# Designing a nanobody against ribosomal protein L30

The target is protein L30 of the 50S ribosomal subunit, from a Bdellovibrionales bacterium. The binder is a 123-residue nanobody, numbered sequentially rather than by an antibody scheme.

Target sequence: MESDQQLPEKIEVRQIRGTVCRTQKVRRTLAALGLGRIGKSKVLPANPAVVGMIRSVRHLVEVKPAKE

Starting nanobody: QVQLQESGGGLVQPGGSLRLSCAASGDTSGIFYMGWYRQAPGHQRELVAVKFRGGVIVYTESVKGRFTISRDNARKMVYLQMNSLKPEDTAVYYCNADAVDDDDDDPEIYTYWGQGTQVTVSS

Folding the sequences together gives this model.
């Protein structure tokens, strides 16, 4: 049963640059994504709200399909 | 440095289909994602569909199952196939590309928009 279920699309977001000399808004957005330091990654739902957050910090992150 | 040109809009009856195209020109190497936003009169511009550089696709809920985004990297084109159109899909559709200029010290971000193409769904 669970092997045949389609799960909602997920994305993996990884922080690739630090927050030094960045605004407080950028830091709060990274925290809302579950990030905050270089190398941290998080699997998030693929929805417009998450896209909006990623857009504002796109210079600091990379996005991949959630995998394993 | 990136220019976006939309095409494919028009007037269609409910239940009809349209295919939007967007051609990207200029320096496309830094594009983070491309996709489509729309804006109806009196409303804010909203995400319709985007496709990230890594292949992730995101749709707004109201278009899932009806709209399909695709991309032809060789031709630098992005497409939006719109099926089962409804009157509430009426809007100006904008092609969008978000880019990052990846410098060692200070990456810069850029946002590009096309001029928009009107889609009208009316009987």
């Amino acid at each position: 049963m669970e092997s045949d279920q389609q799960l909602p699309e997920k994305i993996e977001v990884r922080q690739i640059r630090g927050t030094v000399c960045r605004t407080q808004k950028v830091r709060r957005t990274l925290a809302a994504l579950g990030l905050g330091r270089i190398g941290k990654s998080k699997v998030l739902p693929a929805n417009p709200a998450v896209v909006g957050m990623i857009r504002s910090v796109r210079h600091l992150v990379e996005v991949k399909p959630a995998k394993e | 440095q990136v220019q976006l040109q939309e095409s494919g809009g028009g007037l269609v009856q409910p239940g009809g289909s349209l295919r939007l195209s967007c051609a990207a020109s200029g320096d496309t190497s830094g594009i983070f994602y491309m996709g489509w936003y729309r804006q109806a009169p009196g409303h804010q511009r909203e995400l319709v569909a985007v496709k990230f550089r890594g292949g992730v696709i995101v749709y707004t809920e109201s278009v899932k199952g009806r709209f399909t985004i695709s991309r032809d990297n060789a031709r630098k084109m992005v497409y939006l196939q719109m099926n089962s159109l409804k009157p509430e899909d009426t809007a100006v559709y904008y092609c969008n590309a978000d880019a990052v200029d990846d410098d060692d010290d200070d990456p810069e971000i850029y946002t590009y928009w096309g001029q928009g193409t009107q889609v009208t769904v009316s009987s």

The site runs from a hydrophobic helix and strand surface, including target Val51, Ile54 and Val63, to a basic region around target Arg17, Arg22, Arg55, Arg58 and His59. The nanobody's CDR2 faces the former and its acidic CDR3 the latter. All structures and binding outcomes here are computer predictions, not measurements.

## A99E and I109E

Do these CDR3 mutations improve on the starting design? No, predicted binding is about the same. Glu99 keeps alanine's hydrogen bond to target Arg58, which needs only backbone. Glu109 gives up isoleucine's packing against target Arg58 and His59, so neither new charge finds a steady partner.

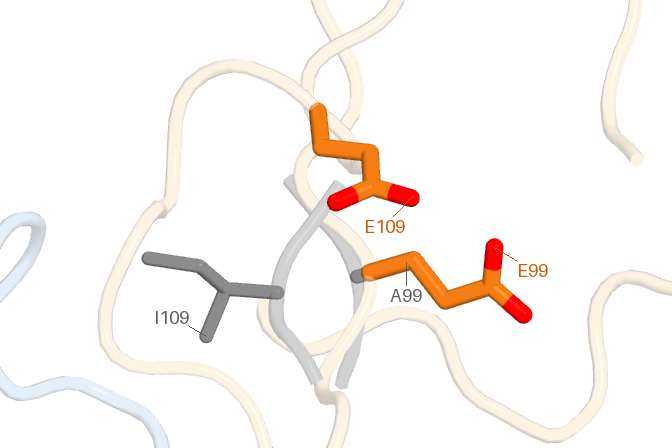
I109E and A99E, with the old binder laid onto the new pose, old side chains gray and new ones orange; target residues, blue in these close-ups, are too distant to appear. These views use one predicted model apiece and draw its polar contacts as dashes; only those that persist from model to model count as bonds in the text.

## F52I and D104S

We want something at least as good as the start; does this variant clear that bar? No, it is predicted to fall short and has no reliable pose. CDR2's Phe52 covered target Val51 and Val63, while CDR3's Asp104 only grazed target Arg17. Losing the ring seems the likelier cause.

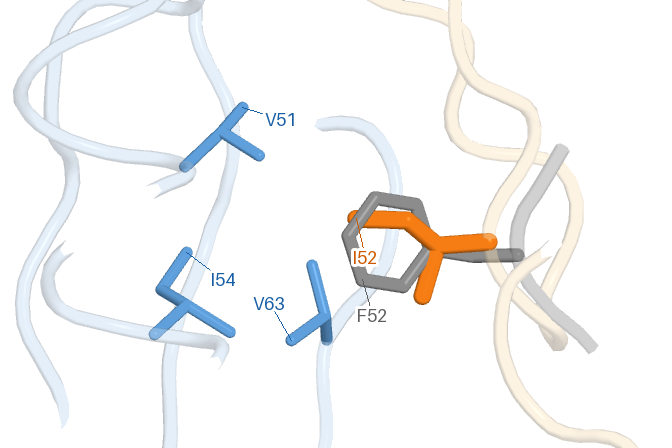
F52I beside target Val51, Ile54 and Val63.

## F52I and A99E

Can we order this pair without worrying about binding? No, binding is predicted to drop, again without a dependable pose. Glu99, whose position bonds to target Arg58 through its backbone, was tolerated earlier. Suspicion therefore falls on Ile52, which may cover the target's valines too poorly in this background.

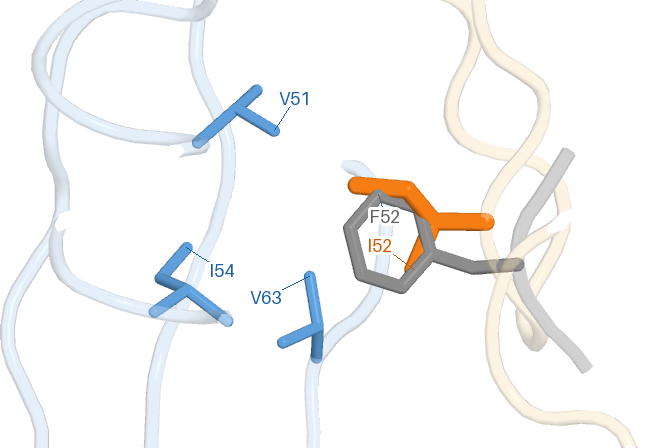
F52I with target Val51, Ile54 and Val63.

## F32L and I109A

Should we count this as a gain in binding? No, the prediction is neutral. In CDR1, Leu32 keeps phenylalanine's contact with target Arg58 but loses target Ile54 and Val63, and Ala109 makes no lasting contact. A new salt bridge from binder Asp105 to target Arg22 may compensate.

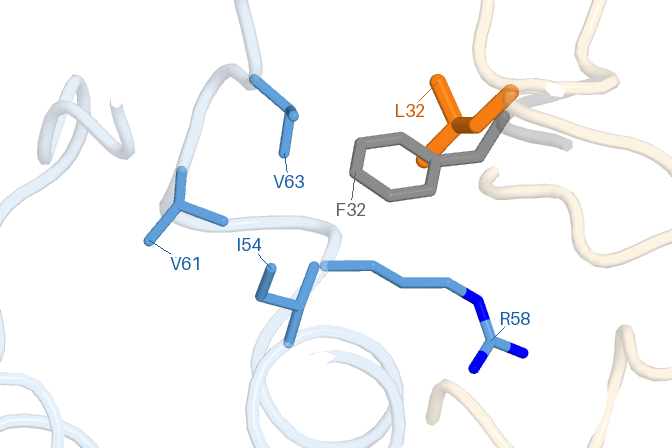
F32L near target Ile54, Arg58, Val61 and Val63.

## F52M and D98G

What effect do these mutations have? A very unfavourable one: predicted binding falls sharply and no convincing pose emerges. CDR3's Asp98 formed salt bridges with target Arg55 and Arg58, which glycine cannot do. Methionine also replaces the ring over the target's valines with a flexible chain, so either mutation could be responsible.

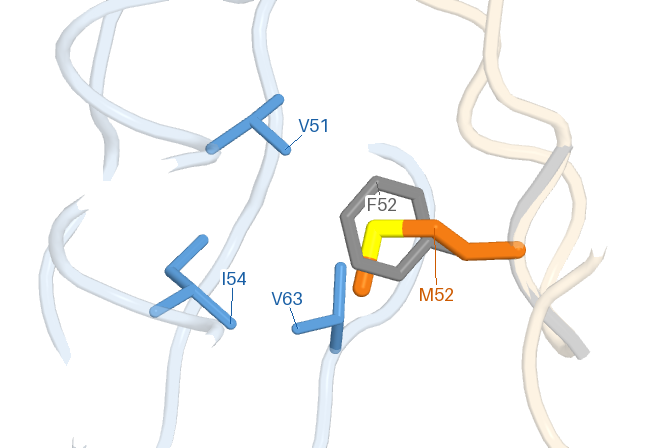
F52M laid onto the earlier pose, with target Val51, Ile54 and Val63.

## Y33M, A99E and I109E

Does this variant leave binding intact? Yes, and the prediction improves, making it the current lead. The two glutamates were neutral as a pair, so the comparison singles out Y33M, at least in their company.

CDR1's Tyr33 packed against target Val51 and Arg55 and hydrogen-bonded to that arginine; Met33 keeps only the arginine packing. Meanwhile, binder Phe52 reaches target Ile54, and binder Pro107 gains a backbone hydrogen bond to target Arg58. Flexible methionine may let the neighbouring loops settle better.

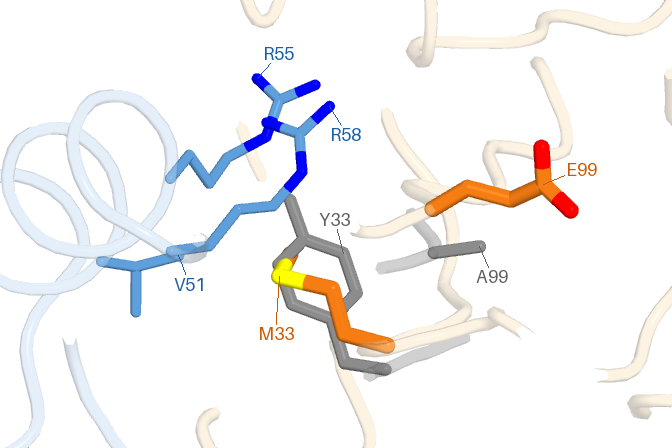
Y33M and A99E with target Val51, Arg55 and Arg58.

## F32V and F52I

Does replacing both rings improve on the current lead? Yes, predicted binding improves, and both mutations are carried forward. Val32 retains only target Arg58 and Ile52 only target Val63, while binder Asp98 loses its salt bridge to target Arg58. These losses do not explain the gain. Ile52 fared poorly before, so its value apparently depends on surrounding residues, perhaps Met33.

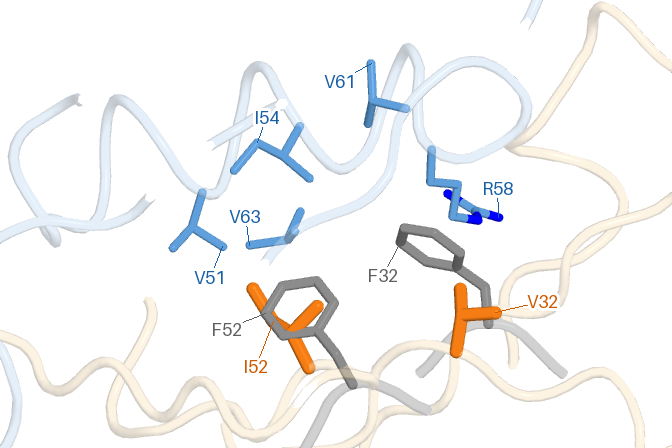
F32V and F52I among target Val51, Ile54, Arg58, Val61 and Val63.

## D103Y and D104S

Does this CDR3 variant at least equal the current lead? Yes, it matches it in prediction, though it is not kept. Asp103 only brushed target Arg17 and Arg22, and Tyr103 finds no stable contact. Residue 104 skims target His59 either way. Acids this peripheral appear dispensable.

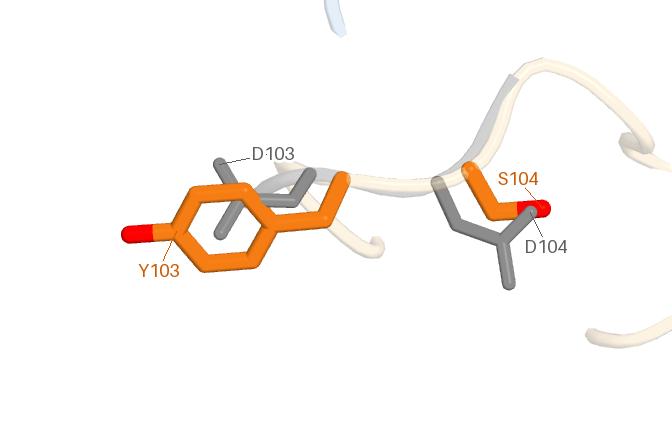
D104S and D103Y, with no target residue near enough to draw.

## V32F, D104S and Y110R

Could we order this variant without risking binding? Yes, binding is expected to hold steady, and the current lead stays. Phe32 recovers packing against target Ile54, while Ser104 remains marginal. In CDR3, Arg110 preserves tyrosine's backbone hydrogen bond to target Arg58, which may explain why a positive charge is tolerated there.

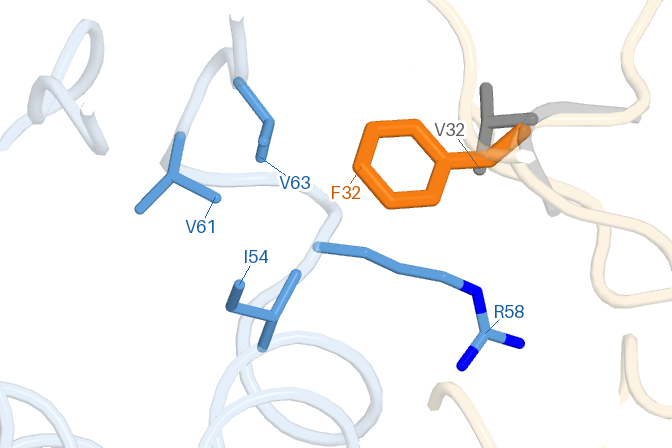
V32F beside target Ile54, Arg58, Val61 and Val63.

## G54Y, D101S and T111I

Is this a gain-of-binding variant? No, it loses predicted binding. In CDR2, Tyr54 packs against target Glu62 and Lys64, where glycine hardly made contact. In CDR3, residue 101 stays peripheral, but Ile111 lacks the hydroxyl for threonine's hydrogen bond to target Arg58. Binder Val32 also leaves that arginine, and these losses may outweigh the added packing.

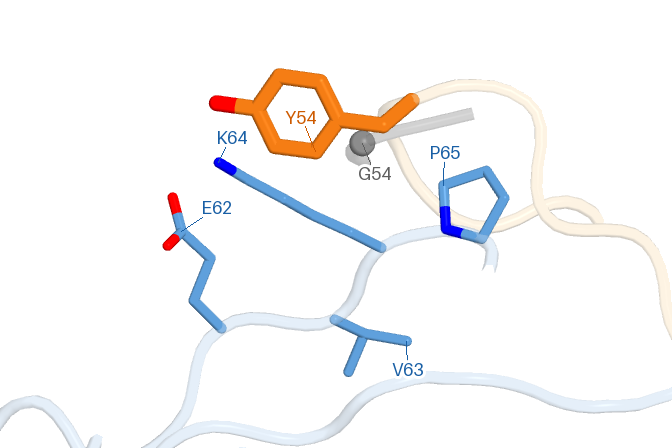
G54Y with target Glu62, Val63, Lys64 and Pro65.

## G54N, D103Q and P107A

How would we characterise this combination? As neutral: modelled binding is essentially unaltered. Asn54 adds a hydrogen bond to the backbone of target Val63, and Gln103 stays at the fringe. Ala107 preserves proline's packing against target Ser56 and its backbone bond to target Arg58, suggesting that the ring is not essential.

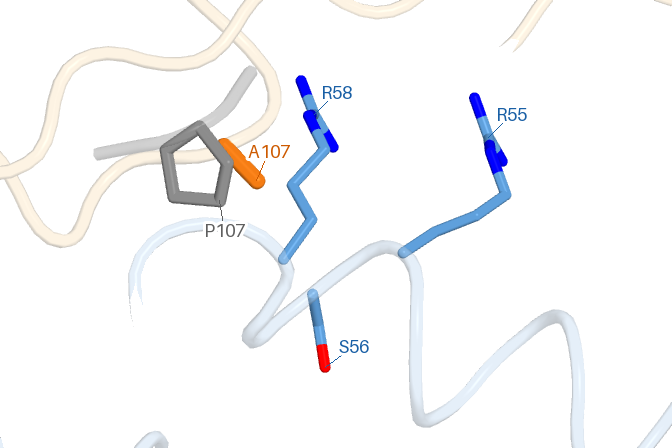
P107A near target Arg55, Ser56 and Arg58.

## V32F and R53K

Does binding survive these mutations? Yes, the prediction is practically unchanged, so the current lead stands. Phe32 again adds contact with target Ile54 without evident benefit. In CDR2, Lys53 keeps arginine's charge and its glancing contact with target Val63.

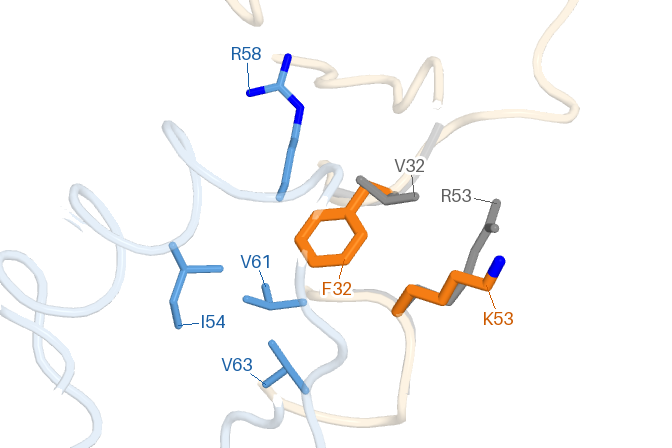
V32F with target Ile54, Arg58, Val61 and Val63.

## V56T, D98T and D105L

Do these mutations represent an improvement? No, they bring a large predicted regression and no trustworthy pose. CDR2's Val56 nestled against target Ile11, Val63, Lys64 and Pro65, where threonine would introduce a polar hydroxyl. Asp98 formed a salt bridge with target Arg55. Asp105 paired with target Arg22 and hydrogen-bonded to target Thr23 and His59. Neither replacement carries a charge, and all three mutations are plausible culprits.

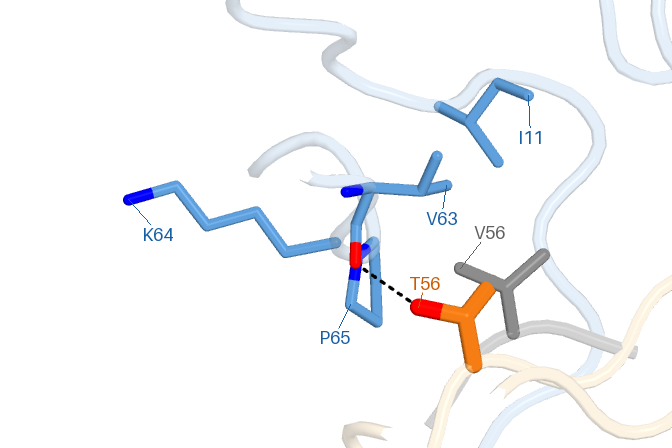
V56T beside target Ile11, Val63, Lys64 and Pro65.

## R53A, G54T and D101T

Is this variant at least as good as the current lead? No, it is predicted to be weaker. Thr54 packs against target Val63 and bonds to its backbone, while Ala53 and Thr101 lose only faint contacts. Binder Val32 slips off target Arg58, but that also happened in the neutral Asn54 variant, so the contacts leave this drop unexplained.

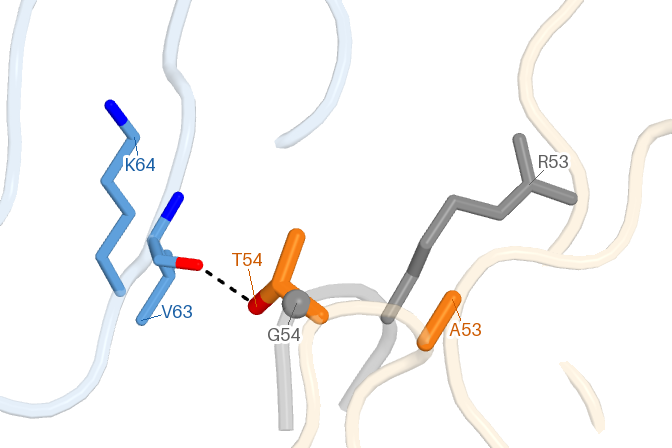
G54T and R53A near target Val63 and Lys64.

## I52D, D101E and D103N

Can we order these without fear of losing binding? No, predicted binding drops steeply and the pose becomes uncertain. The conservative CDR3 mutations affect residues that scarcely meet the target. Ile52, however, rested on target Val63, so the likeliest cost is placing a water-loving carboxylate against a hydrophobic surface.

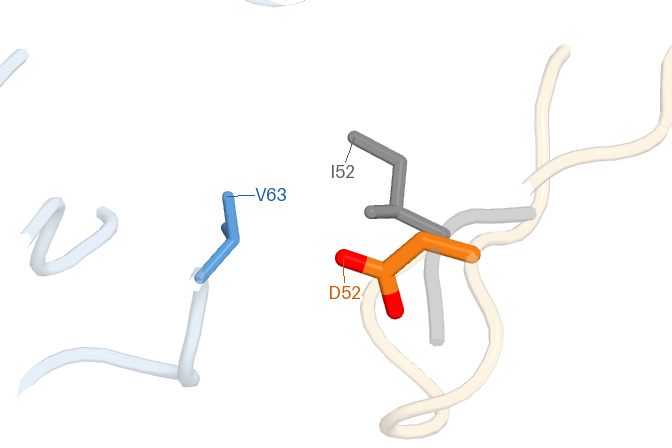
I52D laid onto the earlier pose, beside target Val63.

## V32F, D104S and T111S

Does this variant gain binding? Yes, according to the prediction, and it becomes the current lead. Phe32 regains target Ile54, and Ser104 makes a backbone hydrogen bond to target His59. Ser111 hydrogen-bonds to target Arg55, whereas threonine engaged target Arg58. Binder Glu108 adds a salt bridge to target Arg55, although binder Tyr110 loses its backbone bond to target Arg58.

V32F and D104S were neutral alongside Y110R, which points toward T111S, though no variant isolates it.

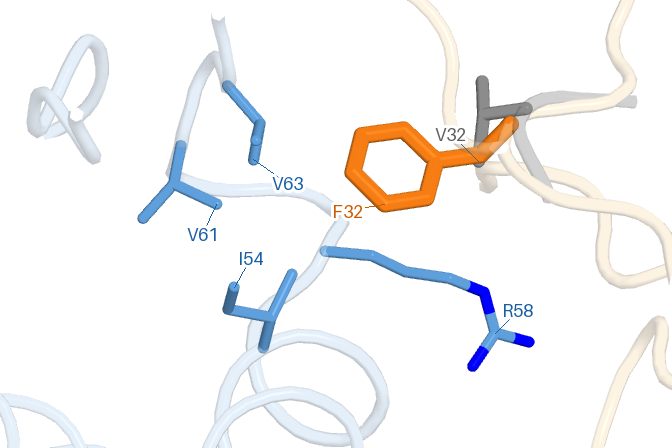
V32F against target Ile54, Arg58, Val61 and Val63.

## R53K and Y110R

What does this pair do to binding? Its predicted effect is favourable, and it takes over as the current lead. Before and after, residue 53 only grazes target Val63 and residue 110 target Arg58, while binder Ser104 loses its bond to target His59. The contacts offer no explanation, and each mutation previously appeared in a neutral variant.

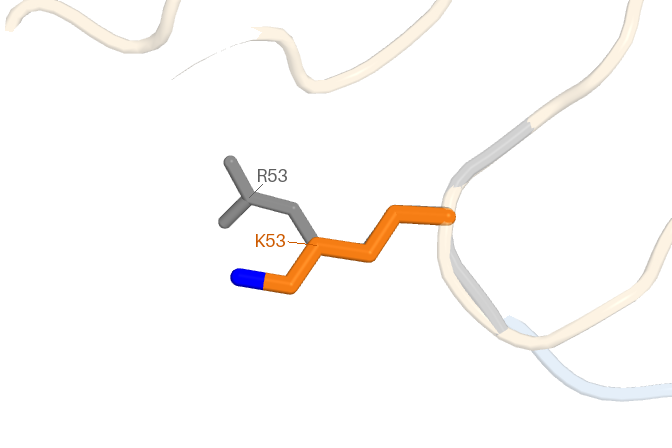
R53K, with no target residue close enough to show.

## V56Q and I57L

Do these CDR2 mutations leave binding intact? No, they impair it in the prediction. Gln56 keeps contact with target Ile11 but loses valine's packing against target Val63, Lys64 and Pro65. Leu57 merely brushes target Glu9, where isoleucine had no steady partner. A longer, polar side chain probably fits position 56 poorly.

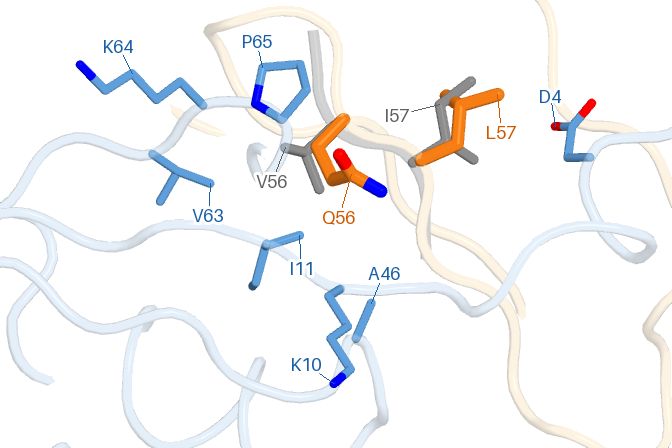
V56Q and I57L with target Asp4, Lys10, Ile11, Ala46, Val63, Lys64 and Pro65.

## I52E, S104G and P107E

Does this variant improve on the current lead? No, predicted binding is far worse, with no credible pose. As with Asp52, Glu52 would put an acid against target Val63. Glu107 could also crowd target Ser56, where proline and alanine both fitted, and Gly104 may loosen the loop. Their separate effects cannot be resolved.

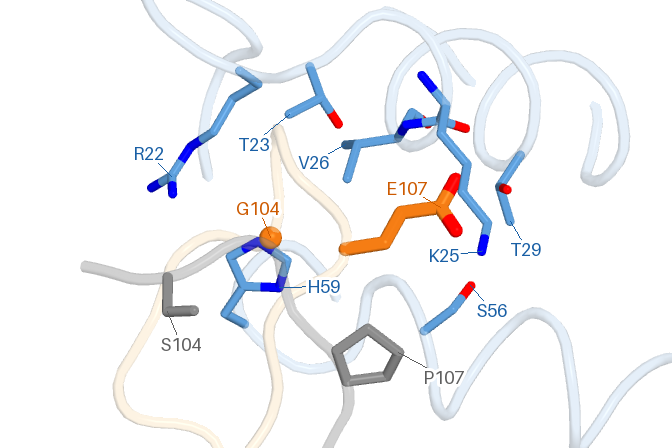
P107E and S104G laid onto the earlier pose, with target Arg22, Thr23, Lys25, Val26, Thr29, Ser56 and His59.

## What this target wants from a binder

The best design carries Y33M, F52I, R53K, A99E, D104S, I109E, Y110R and T111S, with Phe32 restored. It is predicted to bind far better than the start, through a confidently modelled interface.

Final nanobody: QVQLQESGGGLVQPGGSLRLSCAASGDTSGIFMMGWYRQAPGHQRELVAVKIKGGVIVYTESVKGRFTISRDNARKMVYLQMNSLKPEDTAVYYCNADEVDDDSDDPEERSYWGQGTQVTVSS

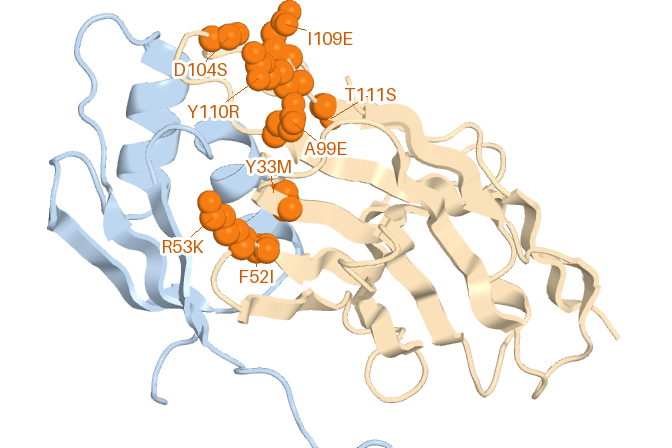
The final complex, with the target pale blue, the binder pale orange and side chains that differ from the start as orange spheres.

The predictions favour hydrophobic side chains over the target's helix and strands. Binder Leu47, Val50 and Val58, never varied here, cover target Val51, while binder Ile52 and Val56 meet target Val63. In CDR1, methionine is preferred to tyrosine at position 33, against target Arg55, and position 32 accepts several hydrophobic residues.

On the basic side, they favour acids with definite partners: binder Asp98 and Glu108 with target Arg55, binder Asp102 with target Arg17, and binder Asp105 with target Arg22. A small hydroxyl side chain suits binder position 111. Binder residues 99, 107 and 109 hold target Arg58 through their backbones, so loop shape probably matters more there than charge.

The modelled results argue against acids at binder position 52, polar residues at 56, and removing Asp98 or Asp105, although each was tested alongside other mutations. They also favour judging mutations in context, since added contacts do not always help and F52I appears in both weaker and stronger predicted binders.